Q: What surface does this nanobody cover on its target, a tetratricopeptide TPR_2 repeat protein from Nostocales?

The target sequence is: METANLEQAQVSYNQGLAHLKSGNLDAVIECFREALLLNPNFAEVHNTIGMIQFQIEKYEGAIQLFDNALSMNPNFAEAYNNRGLARSKICHKSEFPKVIEDYTKAIALNPNLVQAYINRADTYKNLTGDNPAAILDYSQVISLDPNCLSAYINRANIYFLSGELEKSLSDLEKVLSLDTDCAEAYCGRGTVRFYLGDVEGAKKDLFKAFDLYKARGNMVYCAFTRSLIMELFRDFEVYKDLFGVESEIAKSKK

The starting binder is: EVQLVESGGGLVQPGGSLRLSCAASGFTFSNYIFHWVRQAPGKGLEWIGRILESGAVAYAPSLKSLVTISRDNSKNTLYLQMNSLRAEDTATYYCVRQEDESQYGPISHWGQGTTVTVSS

In silico complex, binder last:
């Protein structure tokens, strides 16, 4: 009887996952409710509902569901990671240590959970400003997944800001060896090349980044890249050659 | 629901000053990077500047002496102060939220825009 209920709970959960895949959200909720009736300690159901809430940006609800999953299974590495991520979207900066603590617990429970290292590194880099800790976590991501482009890009960014130009260049060249159309890497390498004294390489890379952002439809980063080119080269003719546009603002300041 | 609502636009004489506001709701304002951008009629998008979570700013070189970006995390509000306004500053001004915390991450949300018209 109890084994039959656990098996039926798993069937109902799997049916809910299939409905989620097909977009039948009413059936998803019904299947997951049935799974929880048959197995009240089914932590995976709560975690999956929490991920659904996260995707529709209902972060407080997602956190509560991850809390439920963790009350049922305190060793659920993925639920700690998911809770940390949901907390990072809405918490006050005074609570960033709680976000780090969740990722750290996820890593302690599963040292191969690449996403937890990424999430913790991103938090160190962008929210707390602990760049040495971010470098360590991105380096661990790369050790576990040598093809993770975002880890190389983010580590290159930190290396650049700390003045480690050759390490930054090395990471950006790795990205471009794996993805020849990575606009972010061309933008970064162009900037690093400029500070290394490779002015022509810098121009080529920054023009390539602009073209890739334009093809992607990312108008803000097209505008940013134009501004970066103007800042670095301070040469009206380079700007004019690339964009064919006279800067009204630059003329008015003369 | 993430919302960005710009205000403070309108008609202004050349040489005047104007402060634009961007009221944010539906997310933790203090955790995000924001940009100000503008688009004059019939022209491409122009990047004005950005402000980091820490409050550090960067500006387009051509606008650096004319604009100031600031944020008030207690009011969930982003500001753009513009001085010595010229006819070429006539544009629709947008605040945008950067989704990815990386330096070059995608833009996830745009405000509705507020129009500034500089004419005598």
């Amino acid at each position: 009887m109890e084994t039959a209920n656990l098996e039926q709970a798993q069937v109902s959960y799997n049916q809910g996952l299939a409905h989620l895949k097909s977009g039948n959200l009413d059936a998803v909720i019904e299947c997951f409710r049935e799974a929880l009736l048959l197995n009240p300690n089914f932590a995976e159901v709560h975690n999956t509902i929490g991920m659904i809430q996260f995707q529709i940006e209902k972060y407080e609800g997602a956190i509560q569901l991850f809390d439920n999953a963790l009350s049922m299974n305190p060793n659920f590495a993925e639920a700690y990671n998911n809770r940390g991520l949901a907390r990072s979207k809405i918490c006050h900066k005074s609570e960033f240590p709680k976000v780090i603590e969740d990722y750290t617990k996820a890593i302690a429970l599963n040292p191969n959970l690449v996403q937890a290292y990424i999430n913790r590194a991103d938090t160190y880099k962008n929210l707390t400003g602990d760049n040495p800790a971010a470098i360590l976590d991105y380096s661990q991501v790369i050790s576990l997944d040598p093809n993770c482009l975002s880890a190389y890009i983010n580590r290159a960014n930190i290396y650049f800001l700390s003045g480690e130009l050759e390490k930054s260049l090395s990471d950006l060249e790795k990205v471009l060896s794996l993805d020849t159309d990575c606009a972010e890497a061309y933008c970064g390498r162009g900037t690093v090349r400029f500070y290394l004294g490779d002015v022509e390489g810098a121009k080529k890379d920054l023009f390539k980044a602009f073209d890739l952002y334009k093809a992607r439809g990312n108008m803000v980063y097209c505008a940013f890249t134009r501004s970066l080119i103007m800042e670095l080269f301070r040469d009206f003719e380079v700007y004019k050659d690339l964009f064919g546009v006279e800067s009204e603002i630059a003329k008015s300041k003369k | 629901e993430v919302q960005l609502v710009e205000s403070g636009g309108g008609l202004v004489q050349p040489g005047g000053s104007l402060r634009l506001s961007c009221a944010a709701s539906g997310f933790t304002f203090s955790n995000y990077i924001f940009h100000w951008v503008r688009q004059a009629p019939g022209k491409g998008l122009e990047w004005i500047g950005r402000i980091l979570e820490s409050g550090a700013v960067a500006y387009a070189p051509s606008l650096k002496s004319l604009v100031t970006i600031s944020r008030d995390n207690s009011k969930n509000t982003l500001y753009l102060q513009m001085n010595s306004l010229r006819a070429e500053d006539t544009a629709t001004y947008y605040c945008v939220r950067q989704e990815d915390e990386s330096q070059y991450g995608p833009i996830s949300h745009w405000g509705q825009g507020t129009t500034v018209t500089v004419s005598s």

A: A mostly helical one. The binder's CDR3 loop reaches target Asn126, Asn157, Glu184 and Tyr221, while its framework lies mainly along target Met219 to Glu231. Numbering is sequential, not by an antibody scheme. Nothing here is measured: the structures are computed, and each outcome compares their predicted interface scores.

Q: What does E101G do in CDR3?

A: It scores above the start and becomes the running best. Binder Glu101 rests against target Asn126 with a backbone hydrogen bond, whereas glycine only grazes it. Lost contacts don't explain a gain, though a long, charged side chain may be costly here.

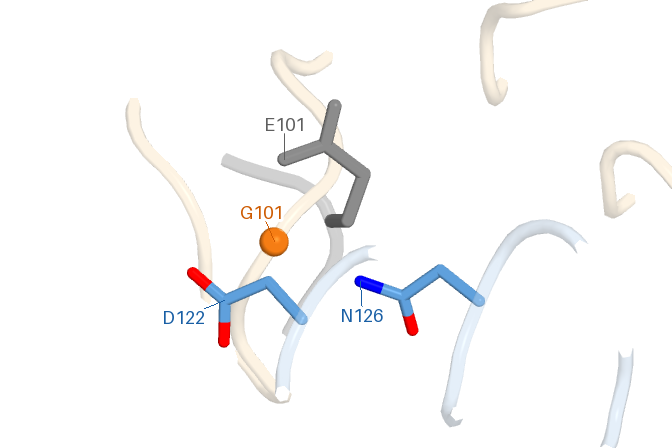
E101G near target Asp122 and Asn126, with the old side chain gray, the new one orange and target residues blue. Throughout, dashed lines are the polar contacts of just the one model drawn; a bond that most other predictions lack is treated as absent in the text.

Q: And S54L, in CDR2?

A: It scores level with the running best and is set aside. Binder Ser54 has no consistent partner, and leucine reaches target Phe96 and Leu127, but this hydrophobic contact brings no evident benefit.

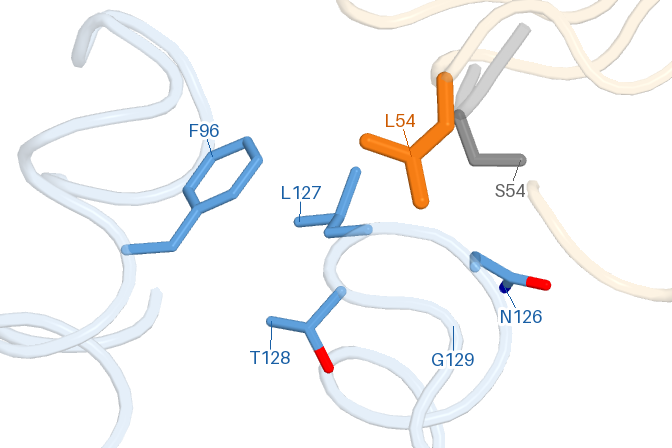
S54L near target Phe96, Asn126 and Leu127, with the old binder overlaid on the new pose.

Q: What about E53Q+S54L+Y104W+P106G?

A: This mutant scores far above the running best, and all four replacements carry forward. Binder Tyr104 lies against target Glu184, Cys187, Tyr221 and Phe224. In a shifted pose, tryptophan keeps the first two, adds Ala156, Asn157, Phe160, Leu172 and Gly188, and makes a backbone hydrogen bond to target Tyr213. Its larger ring plausibly fills the space between helices better.

Binder Gly106 gains a backbone bond to target Asn218, and Gln53 and Leu54 settle against target Asn126. Elsewhere, binder His35 meets target Tyr221 and Leu52 meets target Leu161, while binder Ile107 loses its contacts. No single replacement can take the credit.

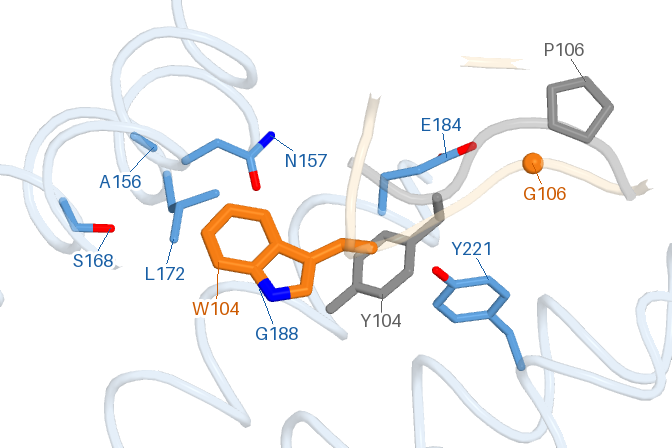
Y104W+P106G near target Asn157, Leu172, Glu184 and Tyr221, with the old binder overlaid on the new pose.

Q: How does A56G+Q103I fare?

A: It scores above the running best and takes its place. Binder position 56, in CDR2, has no stable contact either way. At 103, isoleucine trades glutamine's hydrogen bond to target Asn157 for a backbone one, keeping the bond to Tyr221 and the packing against Asn157, Phe160 and Leu161. A nonpolar side chain may suit that largely greasy patch, although A56G could contribute.

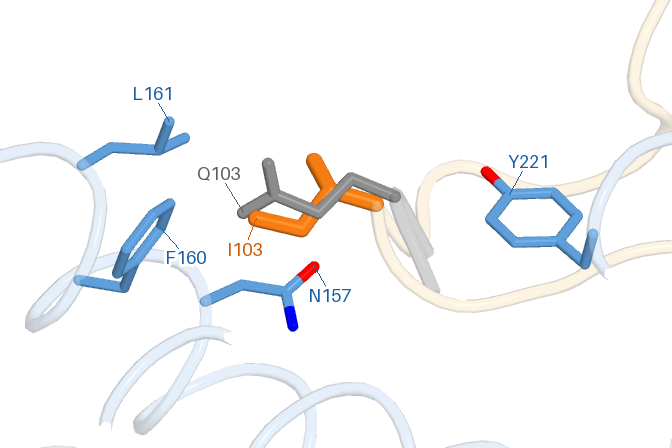
Q103I among target Asn157, Phe160, Leu161 and Tyr221.

Q: What happens with Q98E+G101A, both in CDR3?

A: The pair scores below the running best. Binder Glu98 keeps glutamine's contacts with target Tyr221, and Ala101 keeps the backbone bond that Gly101 now makes to target Lys125. Binder Ser102 gains a backbone bond to Tyr221, but Ile103 loses its own to target Asn157. Either the charge or the added methyl might nudge the loop.

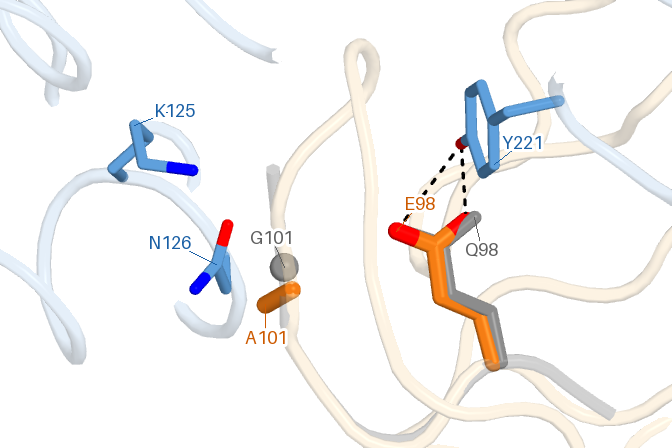
Q98E+G101A beside target Lys125, Asn126 and Tyr221.

Q: And I103F+G105F?

A: That scores far below the running best. Binder Ile103 normally sits against target Asn157, Phe160 and Leu161, while Gly105 skims target Glu184, Tyr213 and Tyr221. The mutant cannot be placed reliably, so crowding by two new rings is only a guess.

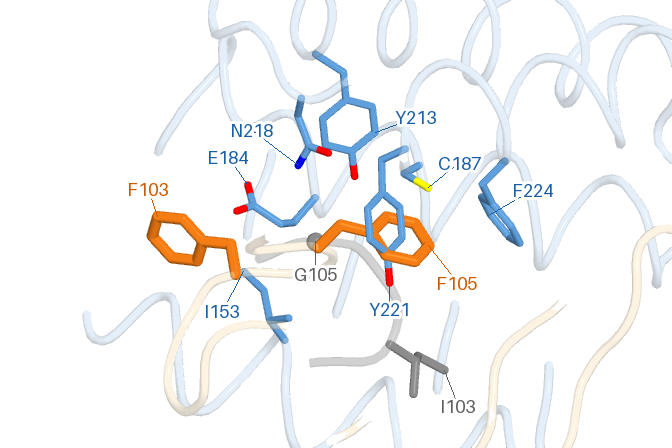
I103F+G105F overlaid on the earlier pose, near target Ile153, Glu184, Tyr213 and Tyr221.

Q: Where does N31D+Q98F+W104I+G105I land?

A: Far below the running best. It alters binder Asn31 in CDR1, which bonds to the backbone of target Ser88, and Gln98, which bonds to target Tyr221. It also removes the Trp104 ring and puts bulk next door. With no trustworthy pose, the blame can't be divided.

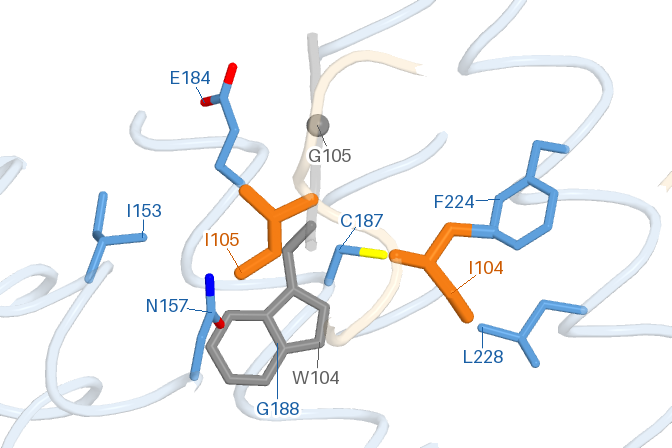
W104I+G105I near target Asn157, Glu184, Cys187 and Phe224.

Q: What does V96F do at the base of CDR3?

A: It scores below the running best. Valine and phenylalanine both touch target Val220, but binder Trp110 loses its contact with that residue. The larger ring may displace its framework neighbor.

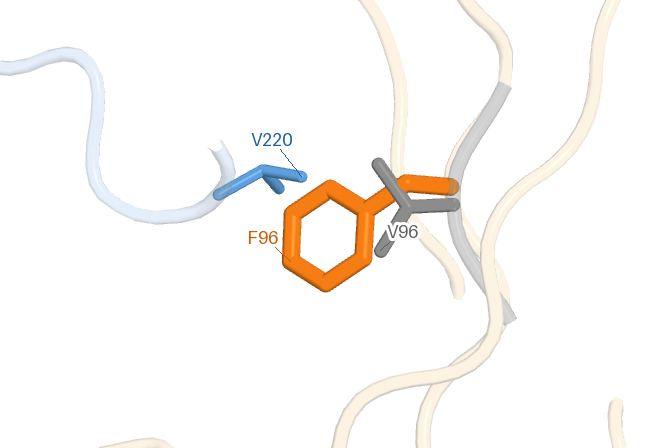
V96F beside target Val220.

Q: How about L52V in CDR2?

A: It scores about even with the running best, so leucine stays. The shorter valine no longer reaches target Leu161 consistently, suggesting that this contact counts for little.

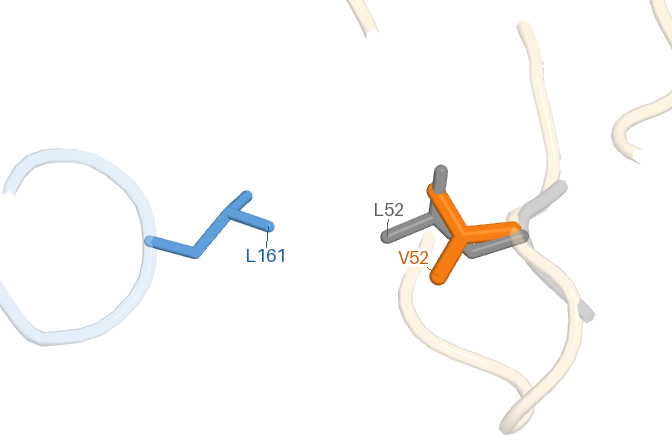
L52V near target Leu161.

Q: And N31D+W104N?

A: This mutant scores far below the running best, and its placement is too uncertain to read contacts from. Aspartate lacks the amide that binder Asn31 can offer the backbone of target Ser88, and a small, polar asparagine is unlikely to fill the Trp104 pocket. Either could matter.

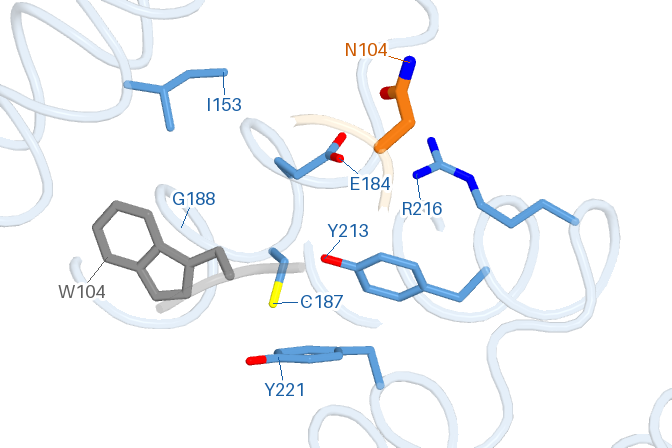
W104N overlaid on the earlier pose, near target Glu184, Cys187, Gly188 and Tyr213.

Q: What comes of L52E+Q98N+G101S+W104F?

A: It scores below the running best. Binder Glu52 still meets target Leu161, and Ser101 adds a hydrogen bond to target Asn126. However, the shorter Asn98 hardly reaches target Tyr221, Phe104 gives up target Ala156, Phe160 and Cys187, and Ile103 loses its backbone bond to target Asn157. These losses seem to outweigh the new bond.

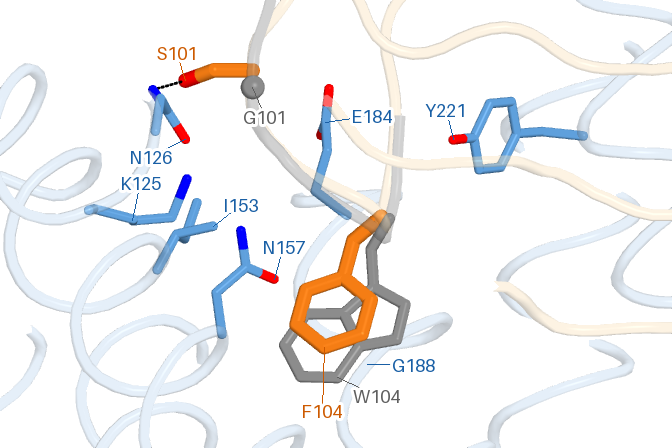
G101S+W104F with target Lys125, Asn126, Asn157 and Glu184.

Q: What about L54T+G101S+S102T+I103F?

A: Together they score far below the running best. Binder Thr54 drops leucine's contacts with target Asn126 and Leu127, although Ser101 picks up the former and Asn31 the latter. Binder Thr102, like serine, makes only glancing contact. Phe103 keeps touching target Asn157 but loses Phe160, Leu161 and both backbone bonds. The ring may fit poorly where isoleucine sits, but its effect isn't isolated.

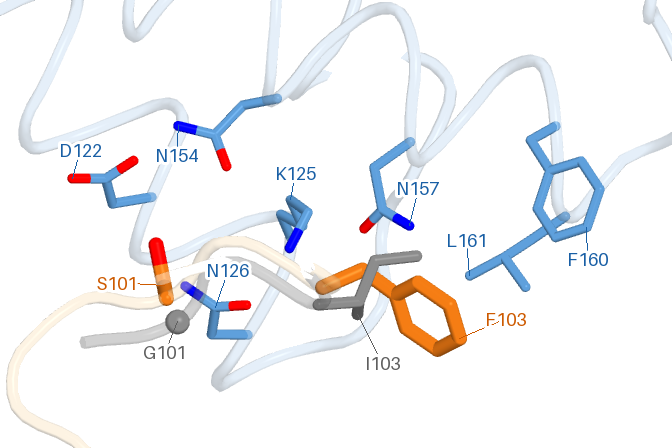
G101S+I103F with target Lys125, Asn126, Asn157, Phe160 and Leu161.

Q: And L52E+Q98N+I103F+W104F?

A: It also scores far below the running best. Binder Glu52 only brushes target Leu161, and Asn98 bonds to target Tyr221 without packing against it. Phe103 retains just target Asn157, while the packing at 104 shrinks to target Glu184, Cys187 and Gly188. Binder Gly101 loses its bond to target Lys125 too. A new salt bridge from binder Asp100 to target Lys89 apparently cannot compensate.

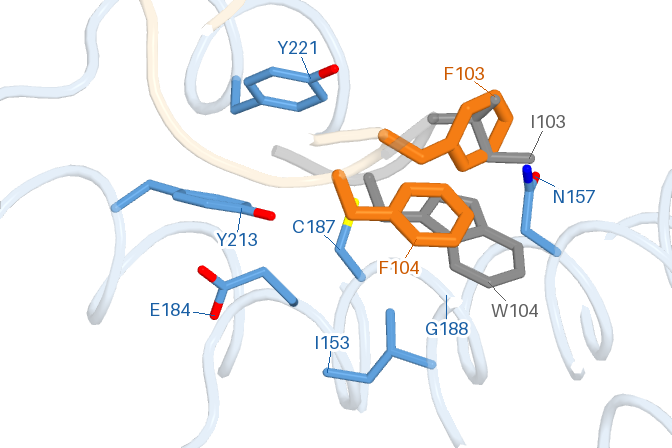
I103F+W104F among target Asn157, Glu184, Cys187 and Tyr213.

Q: What does G101S do alone?

A: It scores on a par with the running best, which keeps glycine. The backbone bond to target Lys125 survives, so serine seems tolerated and is unlikely by itself to explain the earlier declines.

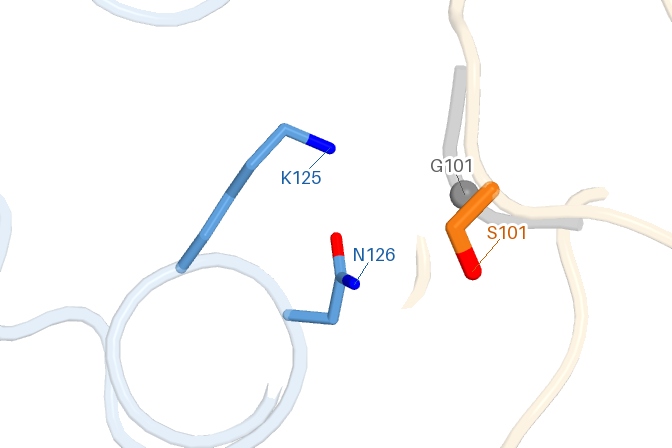
G101S beside target Lys125 and Asn126.

Q: How does R50Y+L52Y+L54G+S102T compare?

A: It scores below the running best. Binder position 50 swaps a faint touch on target Leu161 for equally faint ones on Phe160 and Phe224. Binder Tyr52 holds Leu161 and Thr102 gains packing against target Ile153, but Gly54 leaves target Asn126 and Leu127. The unchanged Ile103 loses Leu161 and its bond to target Asn157, and binder Gly106 lets go of target Asn218, so some of the cost may be indirect.

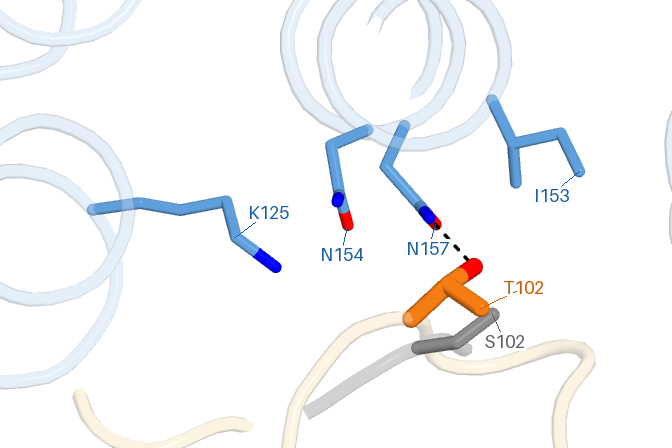
S102T near target Lys125, Ile153, Asn154 and Asn157.

Q: And W104F by itself?

A: It scores far below the running best. Of tryptophan's target partners, phenylalanine keeps only Glu184, and binder Ile103 loses its backbone bond to target Asn157. Being aromatic is evidently not enough: the larger indole probably both fills the pocket and steadies the loop. The same replacement within L52E+Q98N+G101S+W104F gives a milder decline, so these effects do not simply add.

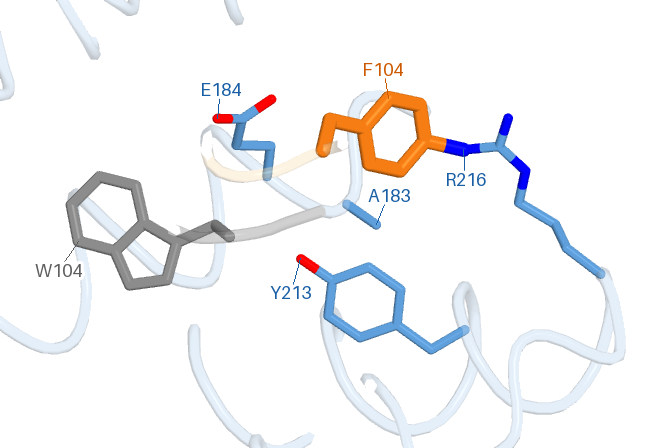
W104F near target Ala183, Glu184, Tyr213 and Arg216, with the old binder overlaid on the new pose.

Q: Which design is best overall?

A: The one carrying E53Q+S54L+A56G+E101G+Q103I+Y104W+P106G. It scores far above the start, with a confidently predicted interface.

Its sequence is: EVQLVESGGGLVQPGGSLRLSCAASGFTFSNYIFHWVRQAPGKGLEWIGRILQLGGVAYAPSLKSLVTISRDNSKNTLYLQMNSLRAEDTATYYCVRQEDGSIWGGISHWGQGTTVTVSS

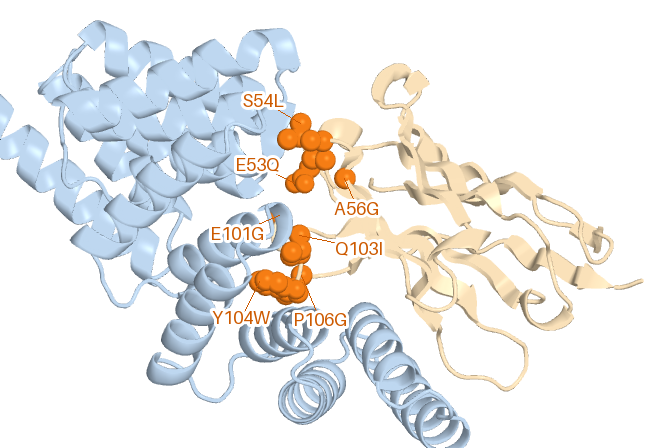
The whole final complex, with the target pale blue, the binder pale orange and side chains that differ from the start as orange spheres.

Q: What does this target want from a binder?

A: The predictions most clearly favor tryptophan at binder position 104, reaching among target Phe160, Leu172, Glu184 and Cys187. They also favor a small residue, glycine or serine, at 101, and a compact valine at 96 that shares target Val220 with binder Trp110.

On the weaker evidence of combined replacements, they favor a branched, nonpolar isoleucine at 103 against target Phe160 and Leu161, a neutral glutamine at 98 against target Tyr221, and glycines at 105 and 106. Around that core, binder Gln53 and Leu54 cover target Asn126, Thr28 and Asn31 bond to the target backbone, and framework Leu45, Trp47 and Pro61 line the helix from target Met219 to Glu231.

They disfavor shrinking Trp104, placing phenylalanine at 96, and combinations that put a ring at 103 or bulk at 105. Several lower-scoring mutants also lose the backbone bond from binder position 103 to target Asn157, so preserving the fit of CDR3 looks more useful than adding contacts at its edges.